# Side-chain changes at a nanobody interface

The target is a dinitrogenase iron-molybdenum cofactor biosynthesis domain-containing protein from the FCB group.

Target sequence: MKIAIPLVSGKLSSHFGHCDQFGIYEIEENKIVSTKMENPPGHEPGALPKWLKENSVTLVLAGGMGSRAQNLFESFGIHVSIGVPSWTPEEIVKAYLEDKLPIGDNICDH

Starting nanobody, numbered sequentially along the chain: EVQLVESGGGLVQPGGSLRLSCAASRFTSTFIYMYWVRQAPGKGLEWVSEIDILLGTTKYPDSVKGRFTISRDNAKNTLYLQMNSLRPEDTAVYYCAAGSRGKFRRENPESSPYRGQGTLVTVSS

Structure prediction before any mutation:
Amino acid sequence: MKIAIPLVSGKLSSHFGHCDQFGIYEIEENKIVSTKMENPPGHEPGALPKWLKENSVTLVLAGGMGSRAQNLFESFGIHVSIGVPSWTPEEIVKAYLEDKLPIGDNICDH
Amino acid sequence: EVQLVESGGGLVQPGGSLRLSCAASRFTSTFIYMYWVRQAPGKGLEWVSEIDILLGTTKYPDSVKGRFTISRDNAKNTLYLQMNSLRPEDTAVYYCAAGSRGKFRRENPESSPYRGQGTLVTVSS
Repeated sequence: MKIAIPLVSGKLSSHFGHCDQFGIYEIEENKIVSTKMENPPGHEPGALPKWLKENSVTLVLAGGMGSRAQNLFESFGIHVSIGVPSWTPEEIVKAYLEDKLPIGDNICDH
Repeated sequence: EVQLVESGGGLVQPGGSLRLSCAASRFTSTFIYMYWVRQAPGKGLEWVSEIDILLGTTKYPDSVKGRFTISRDNAKNTLYLQMNSLRPEDTAVYYCAAGSRGKFRRENPESSPYRGQGTLVTVSS
């Protein structure tokens, strides 16, 4: 499976649409087997979910995400986990795999 | 809106087996965990299995470990619980549940907004 994490300055961006890179992590047998940093496409509606689907991403770990964006990810069959803390992407993925990742409320829906 | 419908409960003798099913209208993209929880007569809710629907990893409390197996079929939006070596203390109403936005923990299943109406399992001679 592949996990994508929106980043600003090397840490998870608190707002999905305001990231400068995506960390893409490939997982096999509960271990990270590949990492890469990718520049996202422009901000056109649907561009990010489509691009992530084309990269075979199955899960996005995000801090906050509006309901329209969540619906778009659902239409592409991409799962989203929201309320993820602004840690480094390696810390986040390791914590997820170890069942230690805190998952809180969507801070964008306050 | 996600709807969950449990089925497969019934009367079974100690040492018997049952397979429960949970039909979901769809899996939402806002959670990655699904659960089976149960409520014995006069007791609170207790989780009995958890699956990460992406990794396929599973967790069980000691009370059912080795006897119960959670699984899923993503193509059918269906969650299963295989229950083997059933004992009288397994008698309960069994519910499937899913996480949503907000804080849902397997230790506090009362907080899940997605829970079906349940299916009764009675283990008795």

All structures and outcomes here are model-based predictions, untested by experiment.

## 1. S100G + R101Y + R106G

In the binder's CDR3, S100 has no stable contact, R101 rests against target Q70, and R106 forms a salt bridge with target D99. These changes are predicted to render the binder far less potent at binding than the starting design, the first incumbent. No reliable complex emerges. Losing two arginines near acidic target residues may contribute, as may the flexibility of two new glycines.

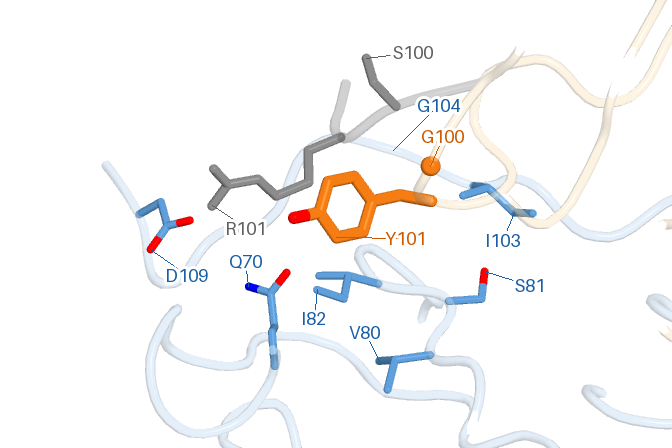
R101Y and S100G are laid onto the incumbent's pose near target Q70, I82 and I103, with old side chains gray, new ones orange and target residues blue. Dashes in these pictures mark polar contacts in a single prediction; the text counts only contacts that most of the models share.

## 2. D52Y

D52 in CDR2 lies against target Y96 and hydrogen-bonds to it. In the predictions, the binder bearing D52Y greatly underperforms the incumbent. Its placement is uncertain, but a bulky ring probably cannot reproduce the short carboxylate's bonding geometry.

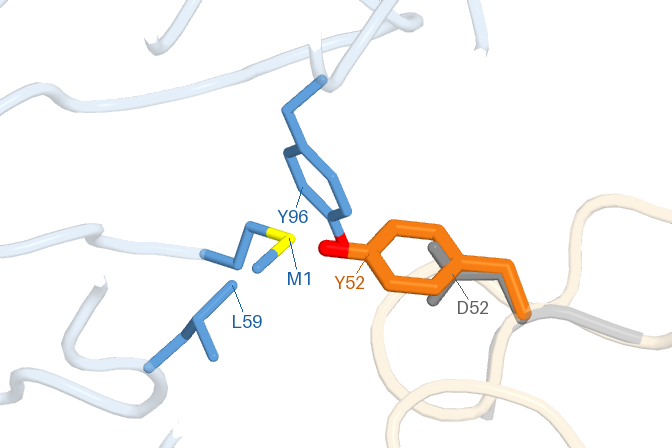
D52Y is overlaid on the incumbent's pose beside target M1, L59 and Y96.

## 3. Y33R + L54W

Y33 in CDR1 grazes target Y96 and D99, while L54 in CDR2 nestles against target M1, L59 and H79. With both changes engineered in, the target is expected to find the binder a much looser partner than the incumbent. No dependable pose results. Tryptophan may overfill the largely nonpolar patch, though the arginine could also be responsible.

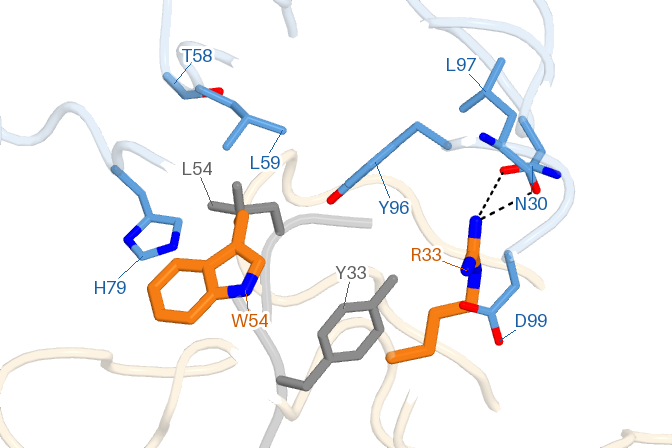
L54W and Y33R appear with target L59, H79, Y96 and D99.

## 4. I53T + L55V

In CDR2, I53 brushes target H79, and L55 lies against target M1, Y96 and L97. The variant is computed to bind much less strongly than the incumbent. It cannot be placed with confidence. Both changes remove hydrocarbon surface, plausibly weakening the loop's hydrophobic fit.

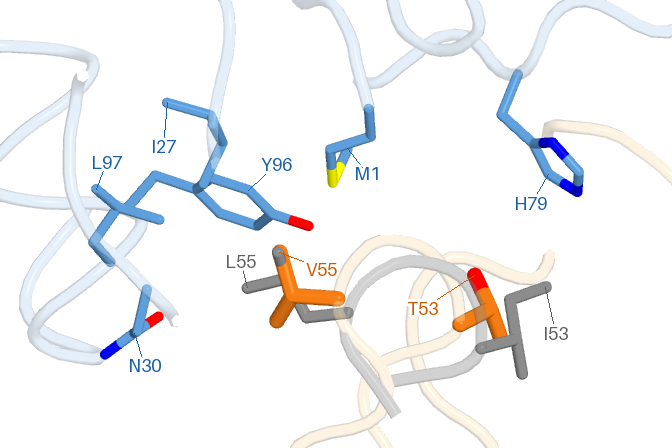
L55V and I53T are overlaid on the incumbent's pose near target M1, H79, Y96 and L97.

## 5. S29Q + G102H

S29 in CDR1 sits against target E74, and G102 in CDR3 skims target G104. Introducing these changes decreases predicted affinity relative to the incumbent. The new contacts are unresolved, and either larger side chain might crowd a close approach.

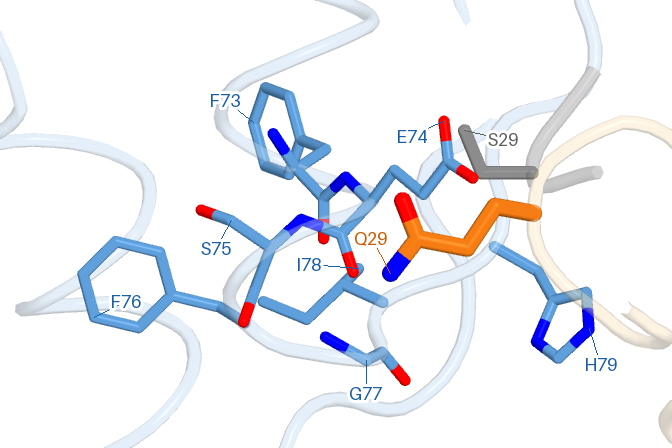
S29Q is set on the incumbent's pose beside target E74, G77 and H79.

## 6. I53L + R101Y + K103R

Binder I53 lightly touches target H79, binder R101 meets target Q70, and binder K103 grazes target G104 and D105. The changes are predicted to make the binder less potent at binding than the incumbent. No clear pose emerges. R101Y recurs from candidate 1, but neither candidate isolates its effect.

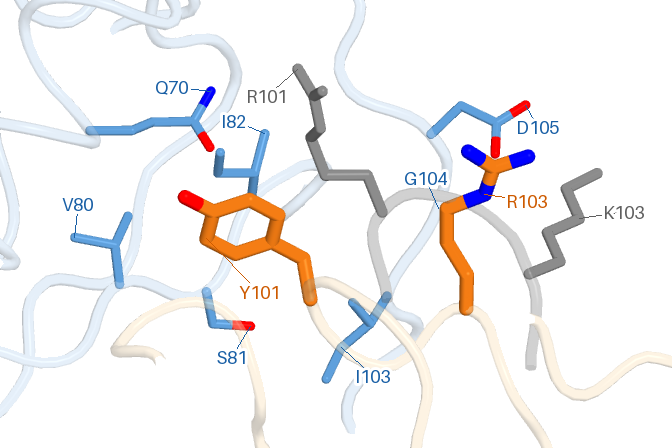
R101Y and K103R are overlaid on the incumbent's pose near target Q70, G104 and D105.

## 7. D52N

This change puts an amide in place of the binder carboxylate that hydrogen-bonds to target Y96. The binder bearing it falls far short of the incumbent in the model. The complex is no longer well defined. Since both tyrosine and the similarly sized asparagine fare badly, the site probably needs aspartate's charge or its strength as a hydrogen-bond acceptor.

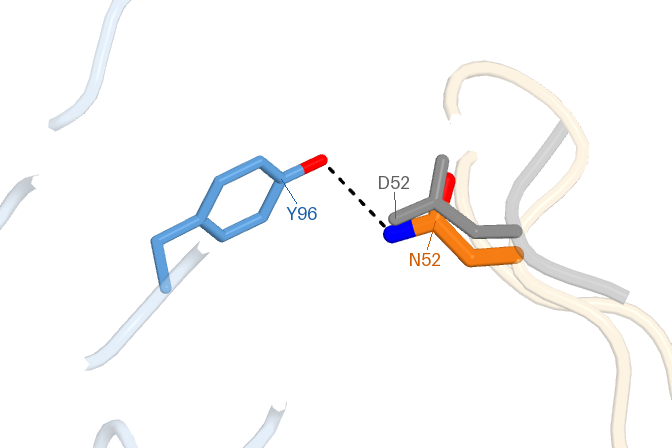
D52N is shown beside target Y96.

## 8. L55A

Binder L55 spans target M1, Y96 and L97. With alanine there, the target is predicted to find the binder a looser partner than the incumbent. Although the pose is uncertain, this lone change suggests that a methyl group cannot cover the nonpolar surface that leucine reaches.

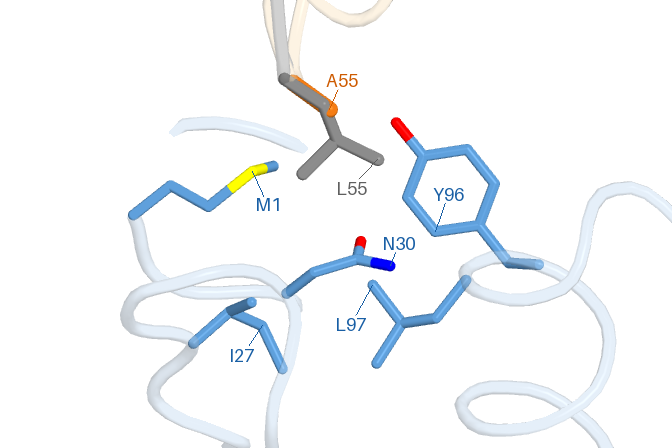
L55A is laid onto the incumbent's pose near target M1, Y96 and L97.

## 9. G102K + R106H

Binder G102 only skims target G104, while binder R106 pairs with target D99. The variant is predicted to bind about as strongly as the incumbent, which stays in place. H106 makes no lasting contact, but the new K102 forms a salt bridge with target D99 and leans on target I103. One positive charge apparently stands in for another.

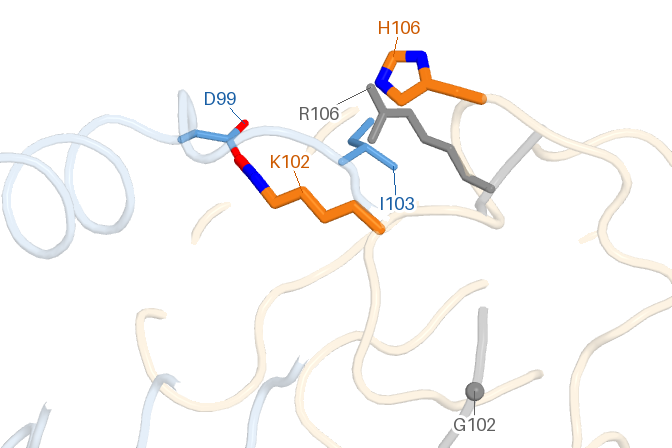
G102K and R106H appear near target D99 and I103, with the old binder laid onto the new pose.

## 10. F31D + R101S

F31 in CDR1 grazes target H79, and binder R101 rests on target Q70. Introducing this pair sharply lowers computed affinity relative to the incumbent. No trustworthy pose shows why. Replacing an aromatic ring with a charge may unsettle CDR1, and serine lacks arginine's reach.

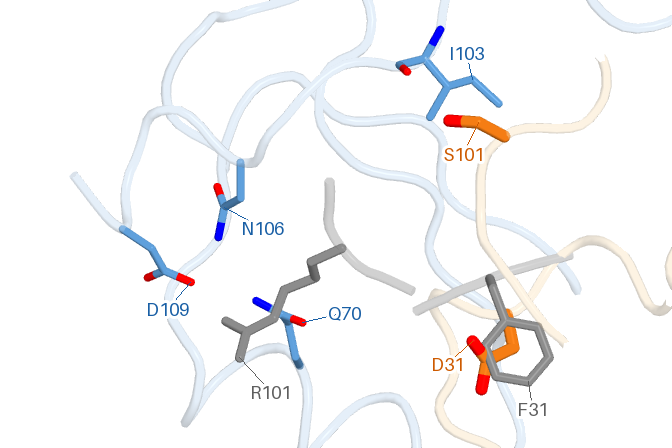
R101S and F31D are overlaid on the incumbent's pose with target Q70, I103 and D109.

## 11. T30H + L54F

T30 in CDR1 has no stable contact, while binder L54 meets target M1, L59 and H79. These changes are predicted to render the binder more potent at binding, and the candidate becomes the incumbent.

F54 keeps leucine's partners. Binder H30 lies against target Q70 and hydrogen-bonds to it and to the backbone of target V80. The pose shifts, bringing CDR3 against target I103 and D105 but breaking the salt bridges from binder R26 and K59 to target E74 and D99, respectively. Histidine's new bonds may explain the gain, though neither change is assessed alone.

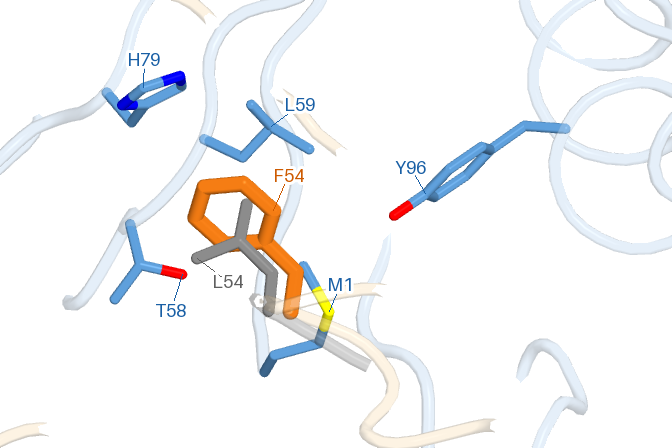
L54F is shown among target M1, L59 and H79.

## 12. F54L + F104Q + S111A

Binder F54 covers target M1, L59 and H79, while F104 and S111 in CDR3 have no steady partners. The binder bearing these changes far outperforms the incumbent in the predictions and replaces it.

The restored L54 occupies the same patch. Binder Q104 lies against target P102 and I103, hydrogen-bonding to the latter's backbone. Binder F27 gains contact with target G77 and H79, while binder I32 leaves target S81 and Y96. The new hydrogen bond and a better-fitting aliphatic residue could both help, and no contact points to a role for A111.

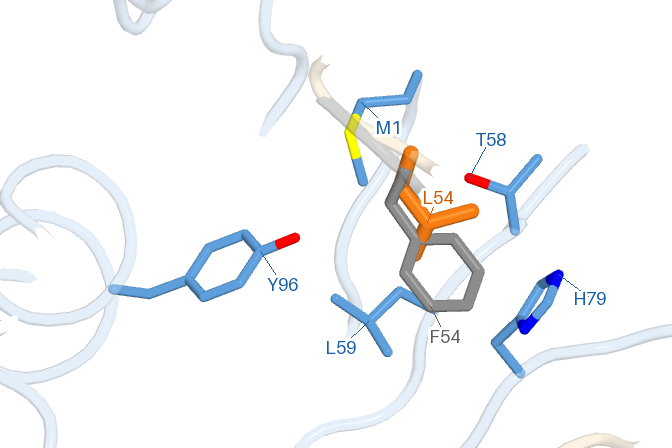
F54L is shown among target M1, L59 and H79.

## 13. F27L + I53L

F27 in CDR1 spreads across target E74, G77, I78 and H79, and binder I53 brushes that same histidine. With both turned to leucine, the target is expected to find a far looser partner than the incumbent. The pose is unresolved. Leucine may lack the flat face this stretch suits, although I53L could share the blame.

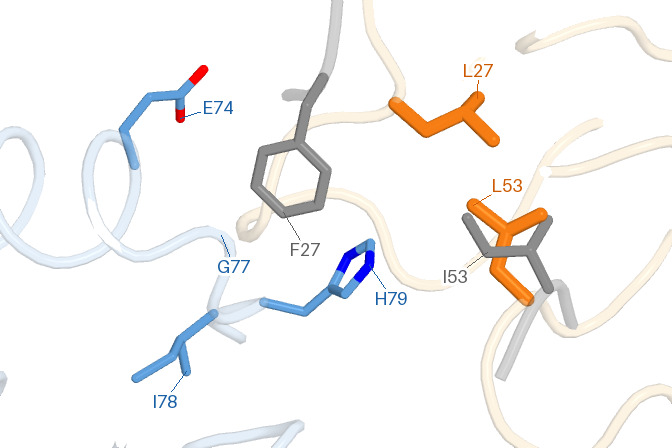
F27L and I53L are set on the incumbent's pose beside target E74, G77, I78 and H79.

## 14. H30S + L54I

Binder H30 hydrogen-bonds to target Q70 and touches target V80 and I82, while binder L54 sits on target M1, L59 and H79. The variant is computed to bind more strongly than the incumbent and takes its place.

S30 only grazes target V80, I54 keeps the same partners, and a backbone hydrogen bond from binder K103 to target D99 disappears. These contacts do not explain the gain, but they suggest that histidine's hydrogen bond is dispensable.

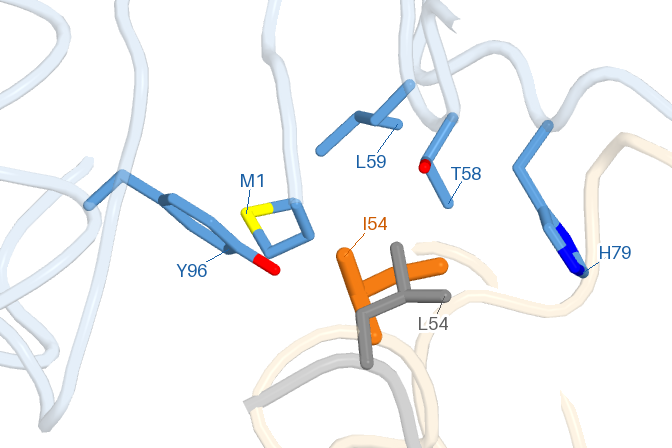
L54I appears with target M1, L59 and H79.

## 15. S29I + I54V + G102Q

Binder S29 nestles against target E74 and H79, and its backbone hydrogen-bonds to target H79 and V80. Binder I54 meets target M1, L59 and H79, and binder G102 skims target D99. Introducing the changes greatly decreases predicted affinity relative to the incumbent.

V54 retains its partners, but I29 hardly reaches target E74, and binder F27 loses target G77, I78 and H79. A branched residue at 29 may pry CDR1 away, though the other changes could contribute.

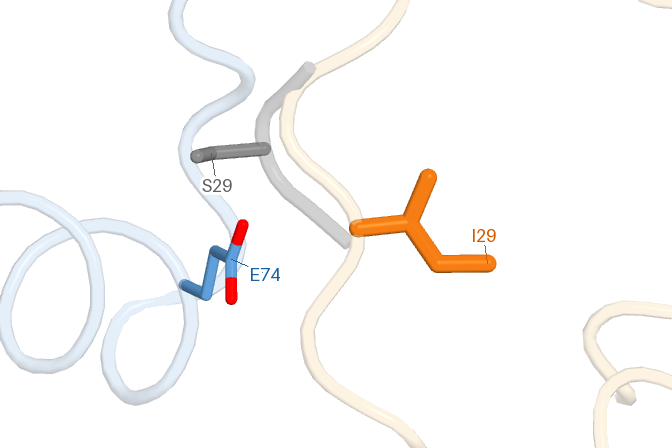
S29I appears beside target E74, with the old binder laid onto the new pose.

## 16. Q104Y

Binder Q104 rests on target I103 and hydrogen-bonds to its backbone. Q104Y is predicted to render the binder more potent at binding than the incumbent, and it is carried forward.

The tyrosine itself has no steady target contact. Binder R101, however, leaves target I103 and settles against target I82, its backbone hydrogen-bonding to target S81 and I82. Binder E50 also no longer sits close to the like-charged target D99. The benefit therefore seems indirect, arising from a rearranged CDR3.

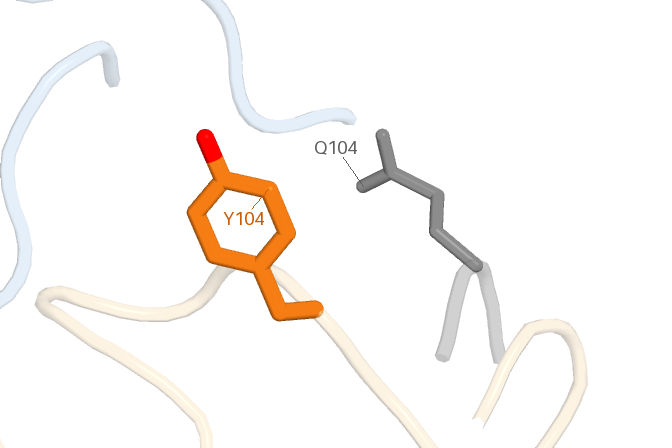
Q104Y is shown with the old binder laid onto the new pose and no target residue close enough to draw.

## 17. T28Y + I54N

T28 in CDR1 grazes target E74 and H79, and binder I54 covers target M1, L59 and H79. In the model, the binder bearing this pair greatly underperforms the incumbent. No reliable complex results. Burying a polar amide against methionine and leucine is probably costly, although tyrosine's bulk may also interfere.

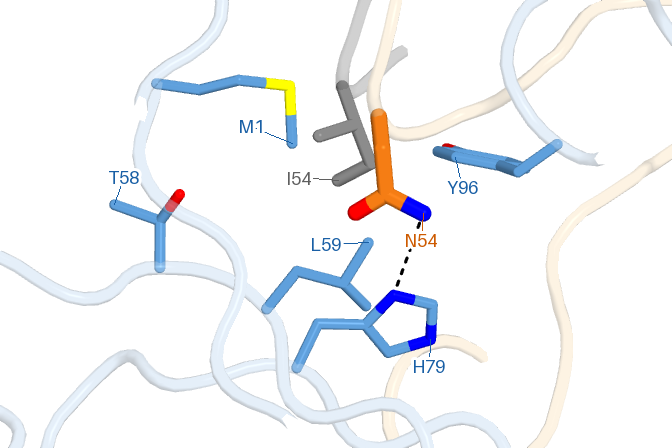
I54N is shown among target M1, L59 and H79.

## 18. F31I + K103R + Y104D

Binder F31 hydrogen-bonds through its backbone to target H79. Binder K103 lies on target I103 and pairs with target D105, while binder Y104 has no steady partner. With these changes, the target is predicted to find the binder a much looser partner than the incumbent.

I31 keeps the backbone bond, R103 merely brushes target D99, and D104 makes no lasting contact. Binder R101 loses its backbone bonds to target S81 and I82. New salt bridges from binder R101 and R106 to target D105 and D99, respectively, apparently fail to compensate.

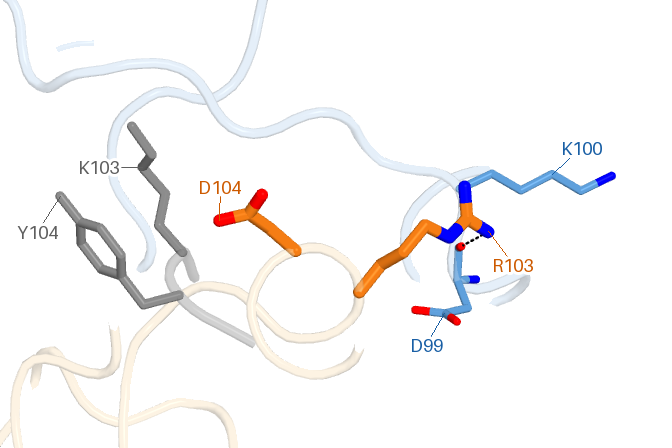
K103R and Y104D appear near target D99 and K100, with the old binder laid onto the new pose.

## What the target favors

Candidate 16 is the best design overall and is predicted to bind far better than the start, from which it differs by T30S + L54I + F104Y + S111A.

Final sequence: EVQLVESGGGLVQPGGSLRLSCAASRFTSSFIYMYWVRQAPGKGLEWVSEIDIILGTTKYPDSVKGRFTISRDNAKNTLYLQMNSLRPEDTAVYYCAAGSRGKYRRENPEASPYRGQGTLVTVSS

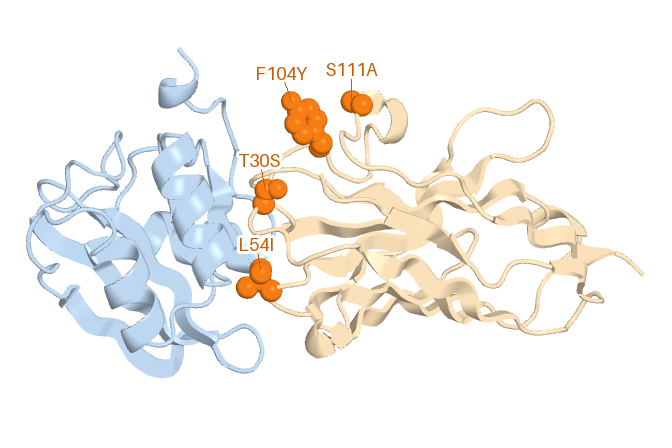
The final complex shows the target in pale blue and the binder in pale orange, with side chains that differ from the start as orange spheres.

In CDR2, the predictions favor aspartate at 52 to bond with target Y96, and leucine at 55 to cover target Y96 and L97. Single changes support both. Position 54 appears to suit a hydrophobic side chain against target M1, L59 and H79. Isoleucine, leucine and phenylalanine occur there in improved candidates, and tryptophan, valine and asparagine in much poorer ones, always alongside other changes. Binder I53, against target H79, also seems worth keeping.

In CDR1, the predictions favor a close approach to target E74 through V80. An aromatic F27 and a small S29 appear to support it, along with backbone hydrogen bonds from binder positions 29 and 31 and a salt bridge from binder R26 to target E74.

Elsewhere, the modelled complex matches positive side chains to acidic ones: binder K59 and R105 to target D99, binder K103 to target D105, and binder R101 to target D109. The backbone of R101 also bonds to the target strand at S81 and I82. The predictions argue against neutralizing binder D52, shrinking the hydrophobic CDR2 side chains or making them polar, adding bulk at 29, and trading backbone pairing for extra salt bridges.